Substitutions in a minibinder against a GST N-terminal domain-containing protein

The target is a GST N-terminal domain-containing protein from Actinomycetota.

Target sequence: MAESTTGNGQITLYTGEYCPYCRRVKNELERLDLGYETVNADADGRETVIQLSGQRAIPILTIGDEVLVDSTYIIRELRKRYAS

Starting binder sequence: PSKRALARRAVILLNELMRRAQSTPYAEPITDFAEYMKPAAEHFLKTGDEKMLKDVLAHFNDPDDAEAREMRRQMKEVAPEFIRVNEELFRAL

In silico complex, binder last:
Amino acid sequence: MAESTTGNGQITLYTGEYCPYCRRVKNELERLDLGYETVNADADGRETVIQLSGQRAIPILTIGDEVLVDSTYIIRELRKRYAS
Amino acid sequence: PSKRALARRAVILLNELMRRAQSTPYAEPITDFAEYMKPAAEHFLKTGDEKMLKDVLAHFNDPDDAEAREMRRQMKEVAPEFIRVNEELFRAL
């Protein structure tokens, strides 16, 4: 699926194994019934995560060209943009 | 205290943390974390397999993770005794 949501672009979650904050974001995406892709951040030693966000920490979420960090902030933004 | 004793205390304190957090602005993120960590600790207690719990604690205690630092600060406000047990458990594993 090339487009997952109306007007906001492709949603991609950069995630890893046994990551509680990543689980938080996954749960919210599913609660909002949003389509998204996942990328294993550890597959390239977090090089892509660092390039996109300036940090090693996961999760990060991209919506189109926009990069969001911190699970609590990501969840607030998802609710703001897609809830209702 | 042993790894098992610390993990049992952590489960008790996670329940208390969730209860106290309900009256704070941190209720949702604290509850989400506690609901993730508690099964990891219970799995360790049941099976002796510490991999899941160790990895959860590594994320929570990462000094370079700004979200983890903020979460620890919030939890210290709500239940400082959990923070002490968490640190001891992380060192033991």

All structures and binding effects described here are computed, not measured.

What does Phe33Val do in the binder's second helix?

Prediction: Binding is greatly improved, and this mutant becomes the parent sequence. Phe33 lies against target Pro20, whereas Val33 meets target Tyr21. Binder His59 also trades a hydrogen bond to the backbone of target Tyr18 for packing against that residue. A smaller hydrophobic side chain may let the helix seat more comfortably.

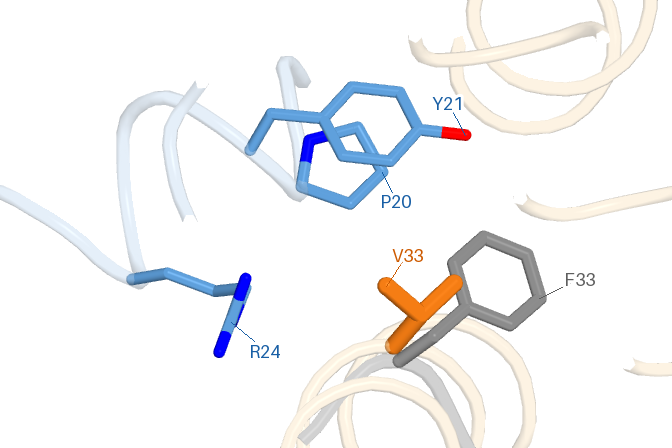
Phe33Val near target Pro20, Tyr21 and Arg24, with the old side chain gray, the new one orange and target residues blue. In every panel, a dashed line is a polar contact in that particular model; only those that persist from model to model count as bonds in the text.

How does Glu67Ala + Ala68Leu fare in the fourth helix?

Prediction: Binding is sharply reduced, and the mutant cannot be placed reliably on the target. In the parent sequence, Glu67 lies against target Tyr21, Asp70 and Ser71 and hydrogen-bonds to the serine's backbone and side chain, while binder Ala68 touches Tyr21. Alanine cannot make those bonds and leucine may crowd the tyrosine, so either could be responsible.

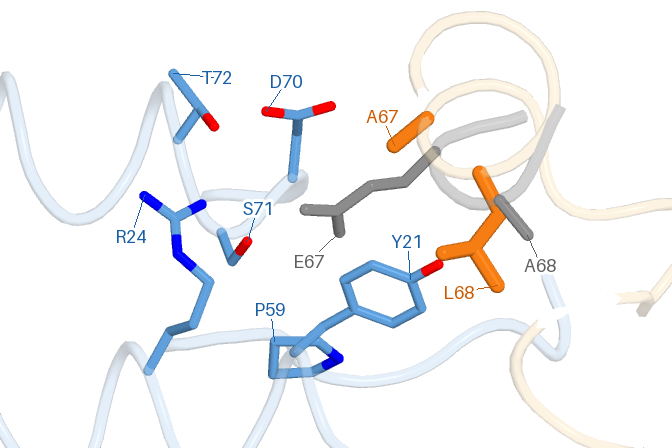
Glu67Ala + Ala68Leu overlaid on the parent pose, near target Tyr21, Asp70 and Ser71.

What about Asp55Leu + Glu67Thr?

Prediction: Binding is greatly reduced, with no dependable model of the complex. Binder Asp55, in the third helix, normally rests against target Tyr18. Threonine at 67 is polar but probably too short to reproduce glutamate's bonds to target Ser71, although the pairing hides each substitution's share.

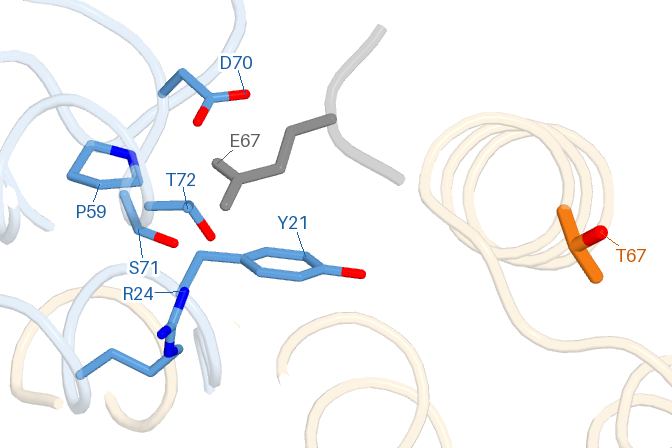
Glu67Thr overlaid on the parent pose, near target Tyr21, Asp70 and Ser71.

What follows from Asp32Gln + Asp65Tyr?

Prediction: Binding is reduced. Gln32 still touches target Arg24, but a hydrogen bond replaces the salt bridge. In a binder loop, Tyr65 keeps the contact with target Ala57 and reaches target Tyr21. Other contacts shift too: binder Glu67, for example, gains a salt bridge to Arg24, and binder His59 leaves target Tyr18. The lost charge at 32 or the bulk at 65 may outweigh the gains.

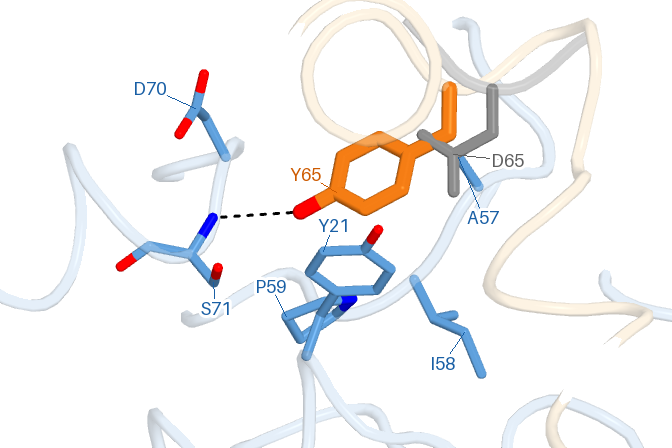
Asp65Tyr beside target Tyr21, Ala57 and Ile58.

How does the binder respond to His59Arg + Met71Val?

Prediction: Binding is greatly reduced, leaving the bound arrangement uncertain. His59, in the binder's third helix, hydrogen-bonds to the backbone of target Glu17 and nestles against target Tyr18, Cys19 and Pro20. Met71, in the fourth, touches target Tyr21. Arginine may fit poorly in place of the compact ring, and valine may fall short of Tyr21.

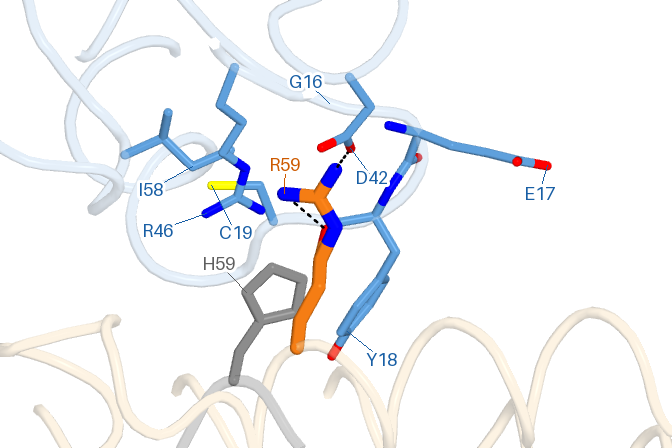
His59Arg among target Glu17, Tyr18, Cys19 and Arg46.

What is the effect of Asp32Ser + Tyr36Phe in the second helix?

Prediction: This pair leaves binding much reduced, and no convincing complex emerges. Serine gives up the charge that pairs with target Arg24. Phenylalanine keeps the ring that lies against target Tyr18, Cys19, Pro20 and Arg23 in the parent sequence, but lacks the hydroxyl. Either loss could matter.

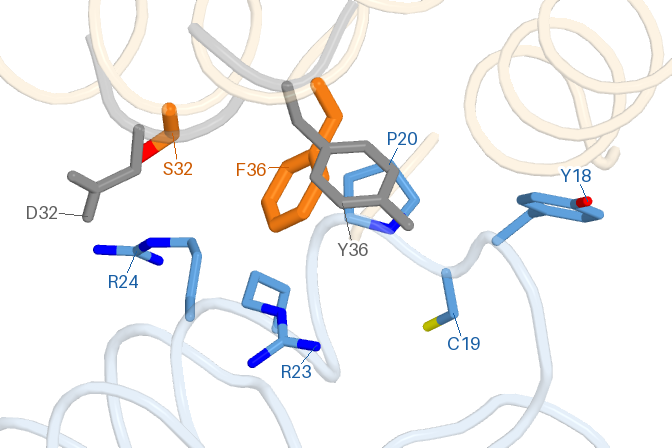
Asp32Ser + Tyr36Phe overlaid on the parent pose, near target Tyr18, Cys19, Pro20, Arg23 and Arg24.

What happens with Asp65Leu + Glu67His?

Prediction: Binding is strongly reduced, and the binder's placement is unresolved. The mutant replaces both the aspartate beside target Ala57 and the glutamate bonded to target Ser71. Histidine may be unable to match that bonding geometry, though leucine could contribute to the loss.

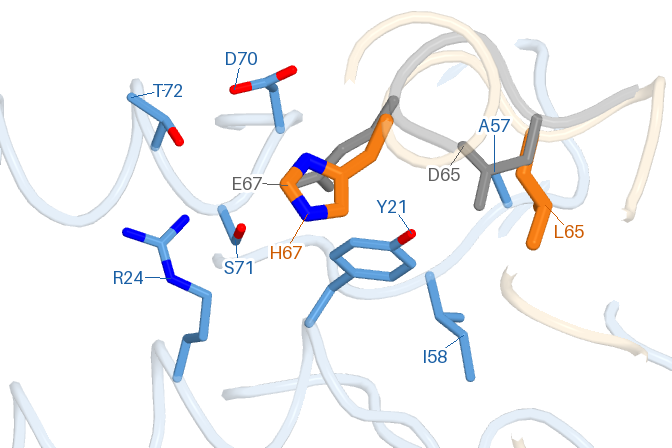
Asp65Leu + Glu67His overlaid on the parent pose, near target Tyr21, Ala57 and Ser71.

What does Pro29Glu do in the second helix?

Prediction: Binding is essentially unchanged, so the substitution is not kept. Pro29 only grazes target Arg24 and Thr72, while Glu29 packs against both and forms a salt bridge with target Arg76. Binder Val56 also meets target Tyr18. These added contacts do not explain the lack of benefit.

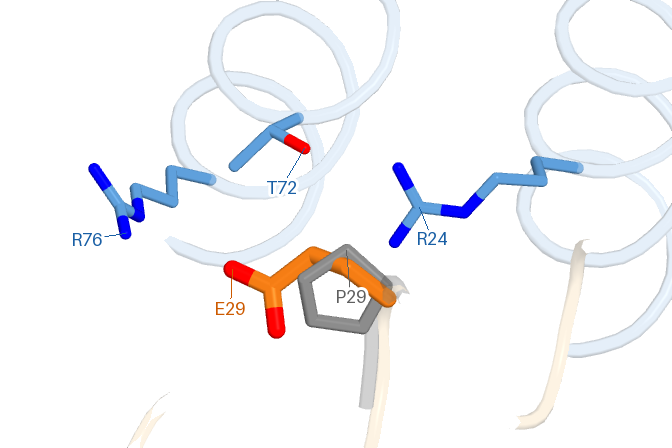
Pro29Glu beside target Arg24, Thr72 and Arg76.

How does Tyr36Leu fare?

Prediction: Binding is greatly reduced, with no trustworthy bound structure. Leucine is hydrophobic, but it probably cannot cover target Tyr18, Cys19, Pro20 and Arg23 as the broad, flat tyrosine does.

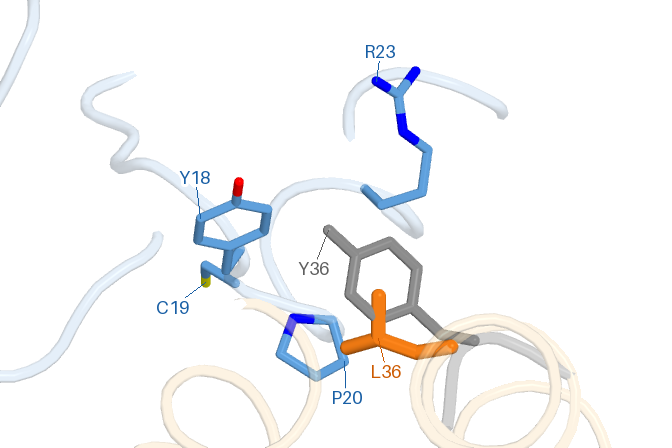
Tyr36Leu overlaid on the parent pose, near target Tyr18, Cys19, Pro20 and Arg23.

What about Glu67Met?

Prediction: This single substitution leaves binding sharply reduced and the complex poorly defined. Methionine has roughly glutamate's reach but lacks its carboxylate. This suggests that the hydrogen bonds to target Ser71 are worth more than any relief from the nearby negative charge of target Asp70.

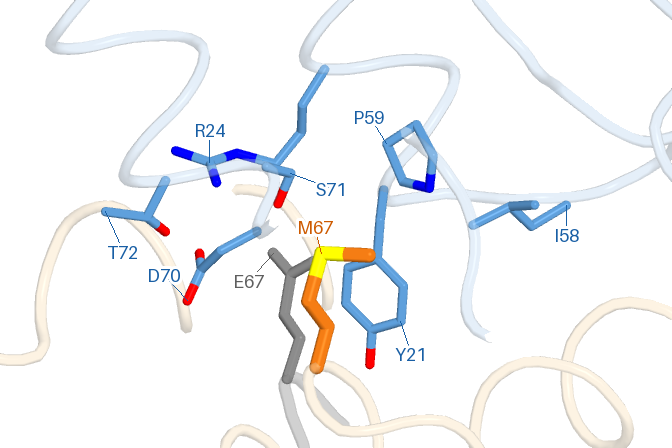
Glu67Met beside target Tyr21, Asp70, Ser71 and Thr72.

What does Met71Val do by itself?

Prediction: Binding is greatly reduced, and the binder finds no clear placement. The short, branched valine probably cannot reach target Tyr21 as methionine does, and it suits a helix less well. It could account for the result of His59Arg + Met71Val, so the arginine's own effect remains unknown.

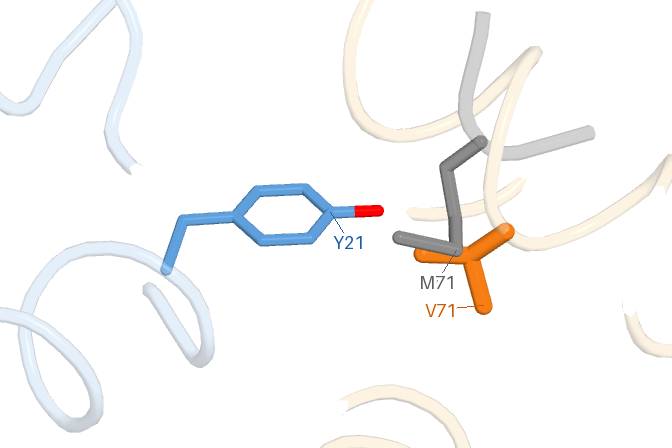
Met71Val beside target Tyr21.

What is the effect of Val33Ile + Glu70Arg?

Prediction: Binding is improved, and both substitutions enter the parent sequence. Ile33 keeps valine's contact with target Tyr21 and extends to target Pro20 and Arg24. In the binder's fourth helix, Glu70 has no stable partner on the target, whereas Arg70 forms a salt bridge with target Asp70. Binder His59 loses its packing against target Tyr18. Fuller packing at 33 and complementary charge at 70 are both plausible causes, but neither is tested alone.

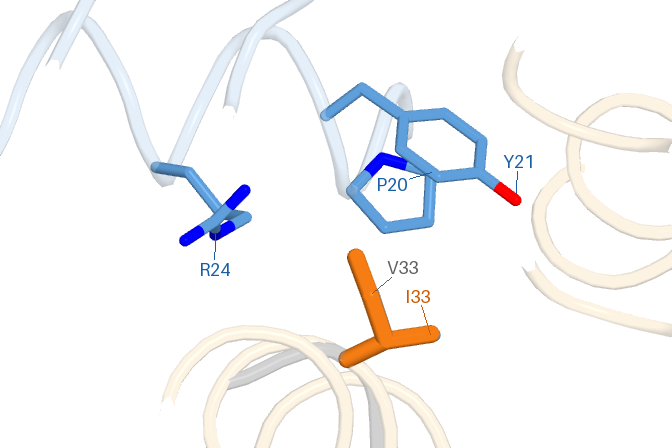
Val33Ile beside target Pro20, Tyr21 and Arg24.

How does the binder respond to Ile33Lys + Glu67Ile?

Prediction: Against the new parent sequence, binding is greatly reduced, and the mutant's contacts cannot be assigned with confidence. Lysine brings a positive charge to a packing position beside target Pro20, Tyr21 and Arg24, while isoleucine at 67 cannot hydrogen-bond to target Ser71. Both may be costly.

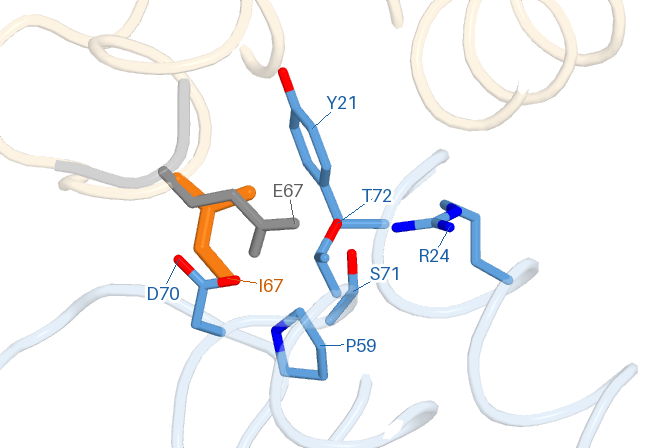
Glu67Ile overlaid on the parent pose, near target Tyr21, Asp70 and Ser71.

What follows from Arg4Lys + Ala79Leu?

Prediction: Binding is about unchanged, and the parent sequence stays. Binder position 4 is in the first helix and 79 is in a loop. Neither makes a lasting contact with the target before or after, which probably explains the indifference.

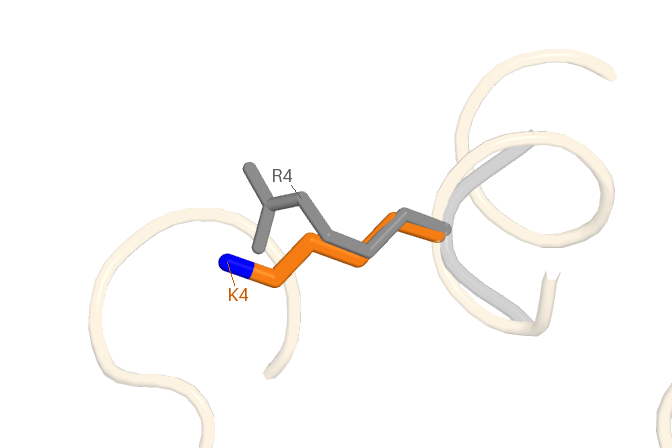
Arg4Lys, with no target residue near enough to be drawn.

What happens with Asp65Ser?

Prediction: The mutant shows essentially unchanged binding and is not carried forward. Asp65 rests against target Ala57, which serine only brushes. Neither close contact nor negative charge seems necessary at this loop position.

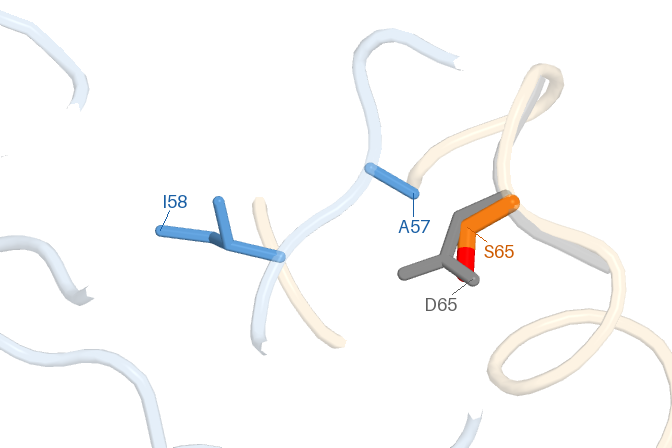
Asp65Ser near target Ala57 and Ile58.

How does Asp65Leu fare by itself?

Prediction: Binding is reduced, even though leucine keeps the contact with target Ala57 and adds one with target Tyr21. Tyrosine makes the same contacts in Asp32Gln + Asp65Tyr, which also has reduced predicted binding. Since serine is tolerated, a larger, more hydrophobic side chain here may disturb the loop or the packing around Tyr21.

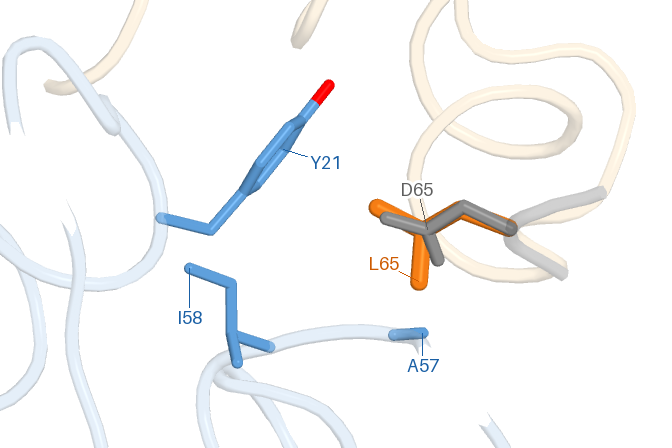
Asp65Leu beside target Tyr21, Ala57 and Ile58.

What does Asp55Ser do in the third helix?

Prediction: Binding is effectively unchanged, and the parent sequence keeps Asp55. Serine lies against target Tyr18 as aspartate does, so this contact appears not to need a charge.

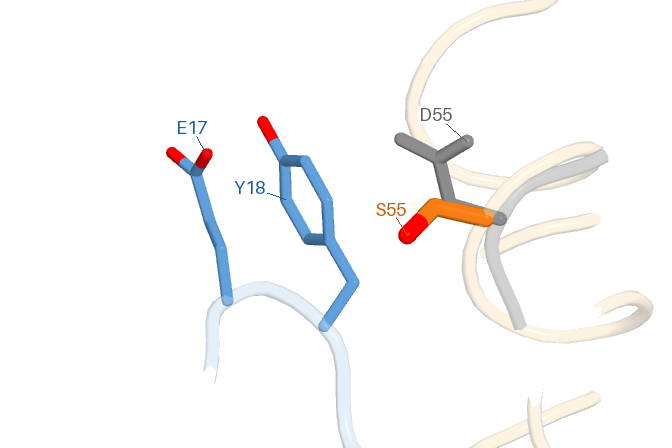
Asp55Ser beside target Glu17 and Tyr18.

The best design overall differs from the start by Phe33Ile + Glu70Arg, and its predicted binding is greatly improved.

Final binder sequence: PSKRALARRAVILLNELMRRAQSTPYAEPITDIAEYMKPAAEHFLKTGDEKMLKDVLAHFNDPDDAEARRMRRQMKEVAPEFIRVNEELFRAL

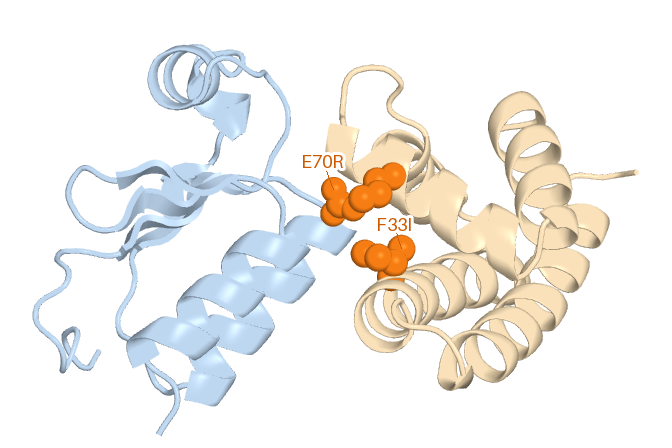
The final complex, with the target pale blue, the binder pale orange and the side chains that differ from the start as orange spheres.

What does this target want from a binder?

The predictions favor close packing along target Tyr18 to Arg24, together with hydrogen bonds to target Ser71. The clearest requirements on the binder are Tyr36 spread across the stretch around target Pro20, the long, flexible Met71 against target Tyr21, and the carboxylate of Glu67 at Ser71. A single substitution at any of these greatly reduces predicted binding.

At binder position 33, the predictions favor a branched aliphatic side chain over phenylalanine, and the best design combines isoleucine there with Arg70 opposite target Asp70. It also retains Asp32, paired with target Arg24, and His59, bonded to the backbone of target Glu17, though these two are changed only in double mutants.

Small polar residues suffice at binder positions 55 and 65. The predictions argue against hydrophobic bulk at 65, removing the ring at 36, shortening 71 or replacing the glutamate at 67. Extra contacts, as at binder positions 29 and 65, do not by themselves improve predicted binding.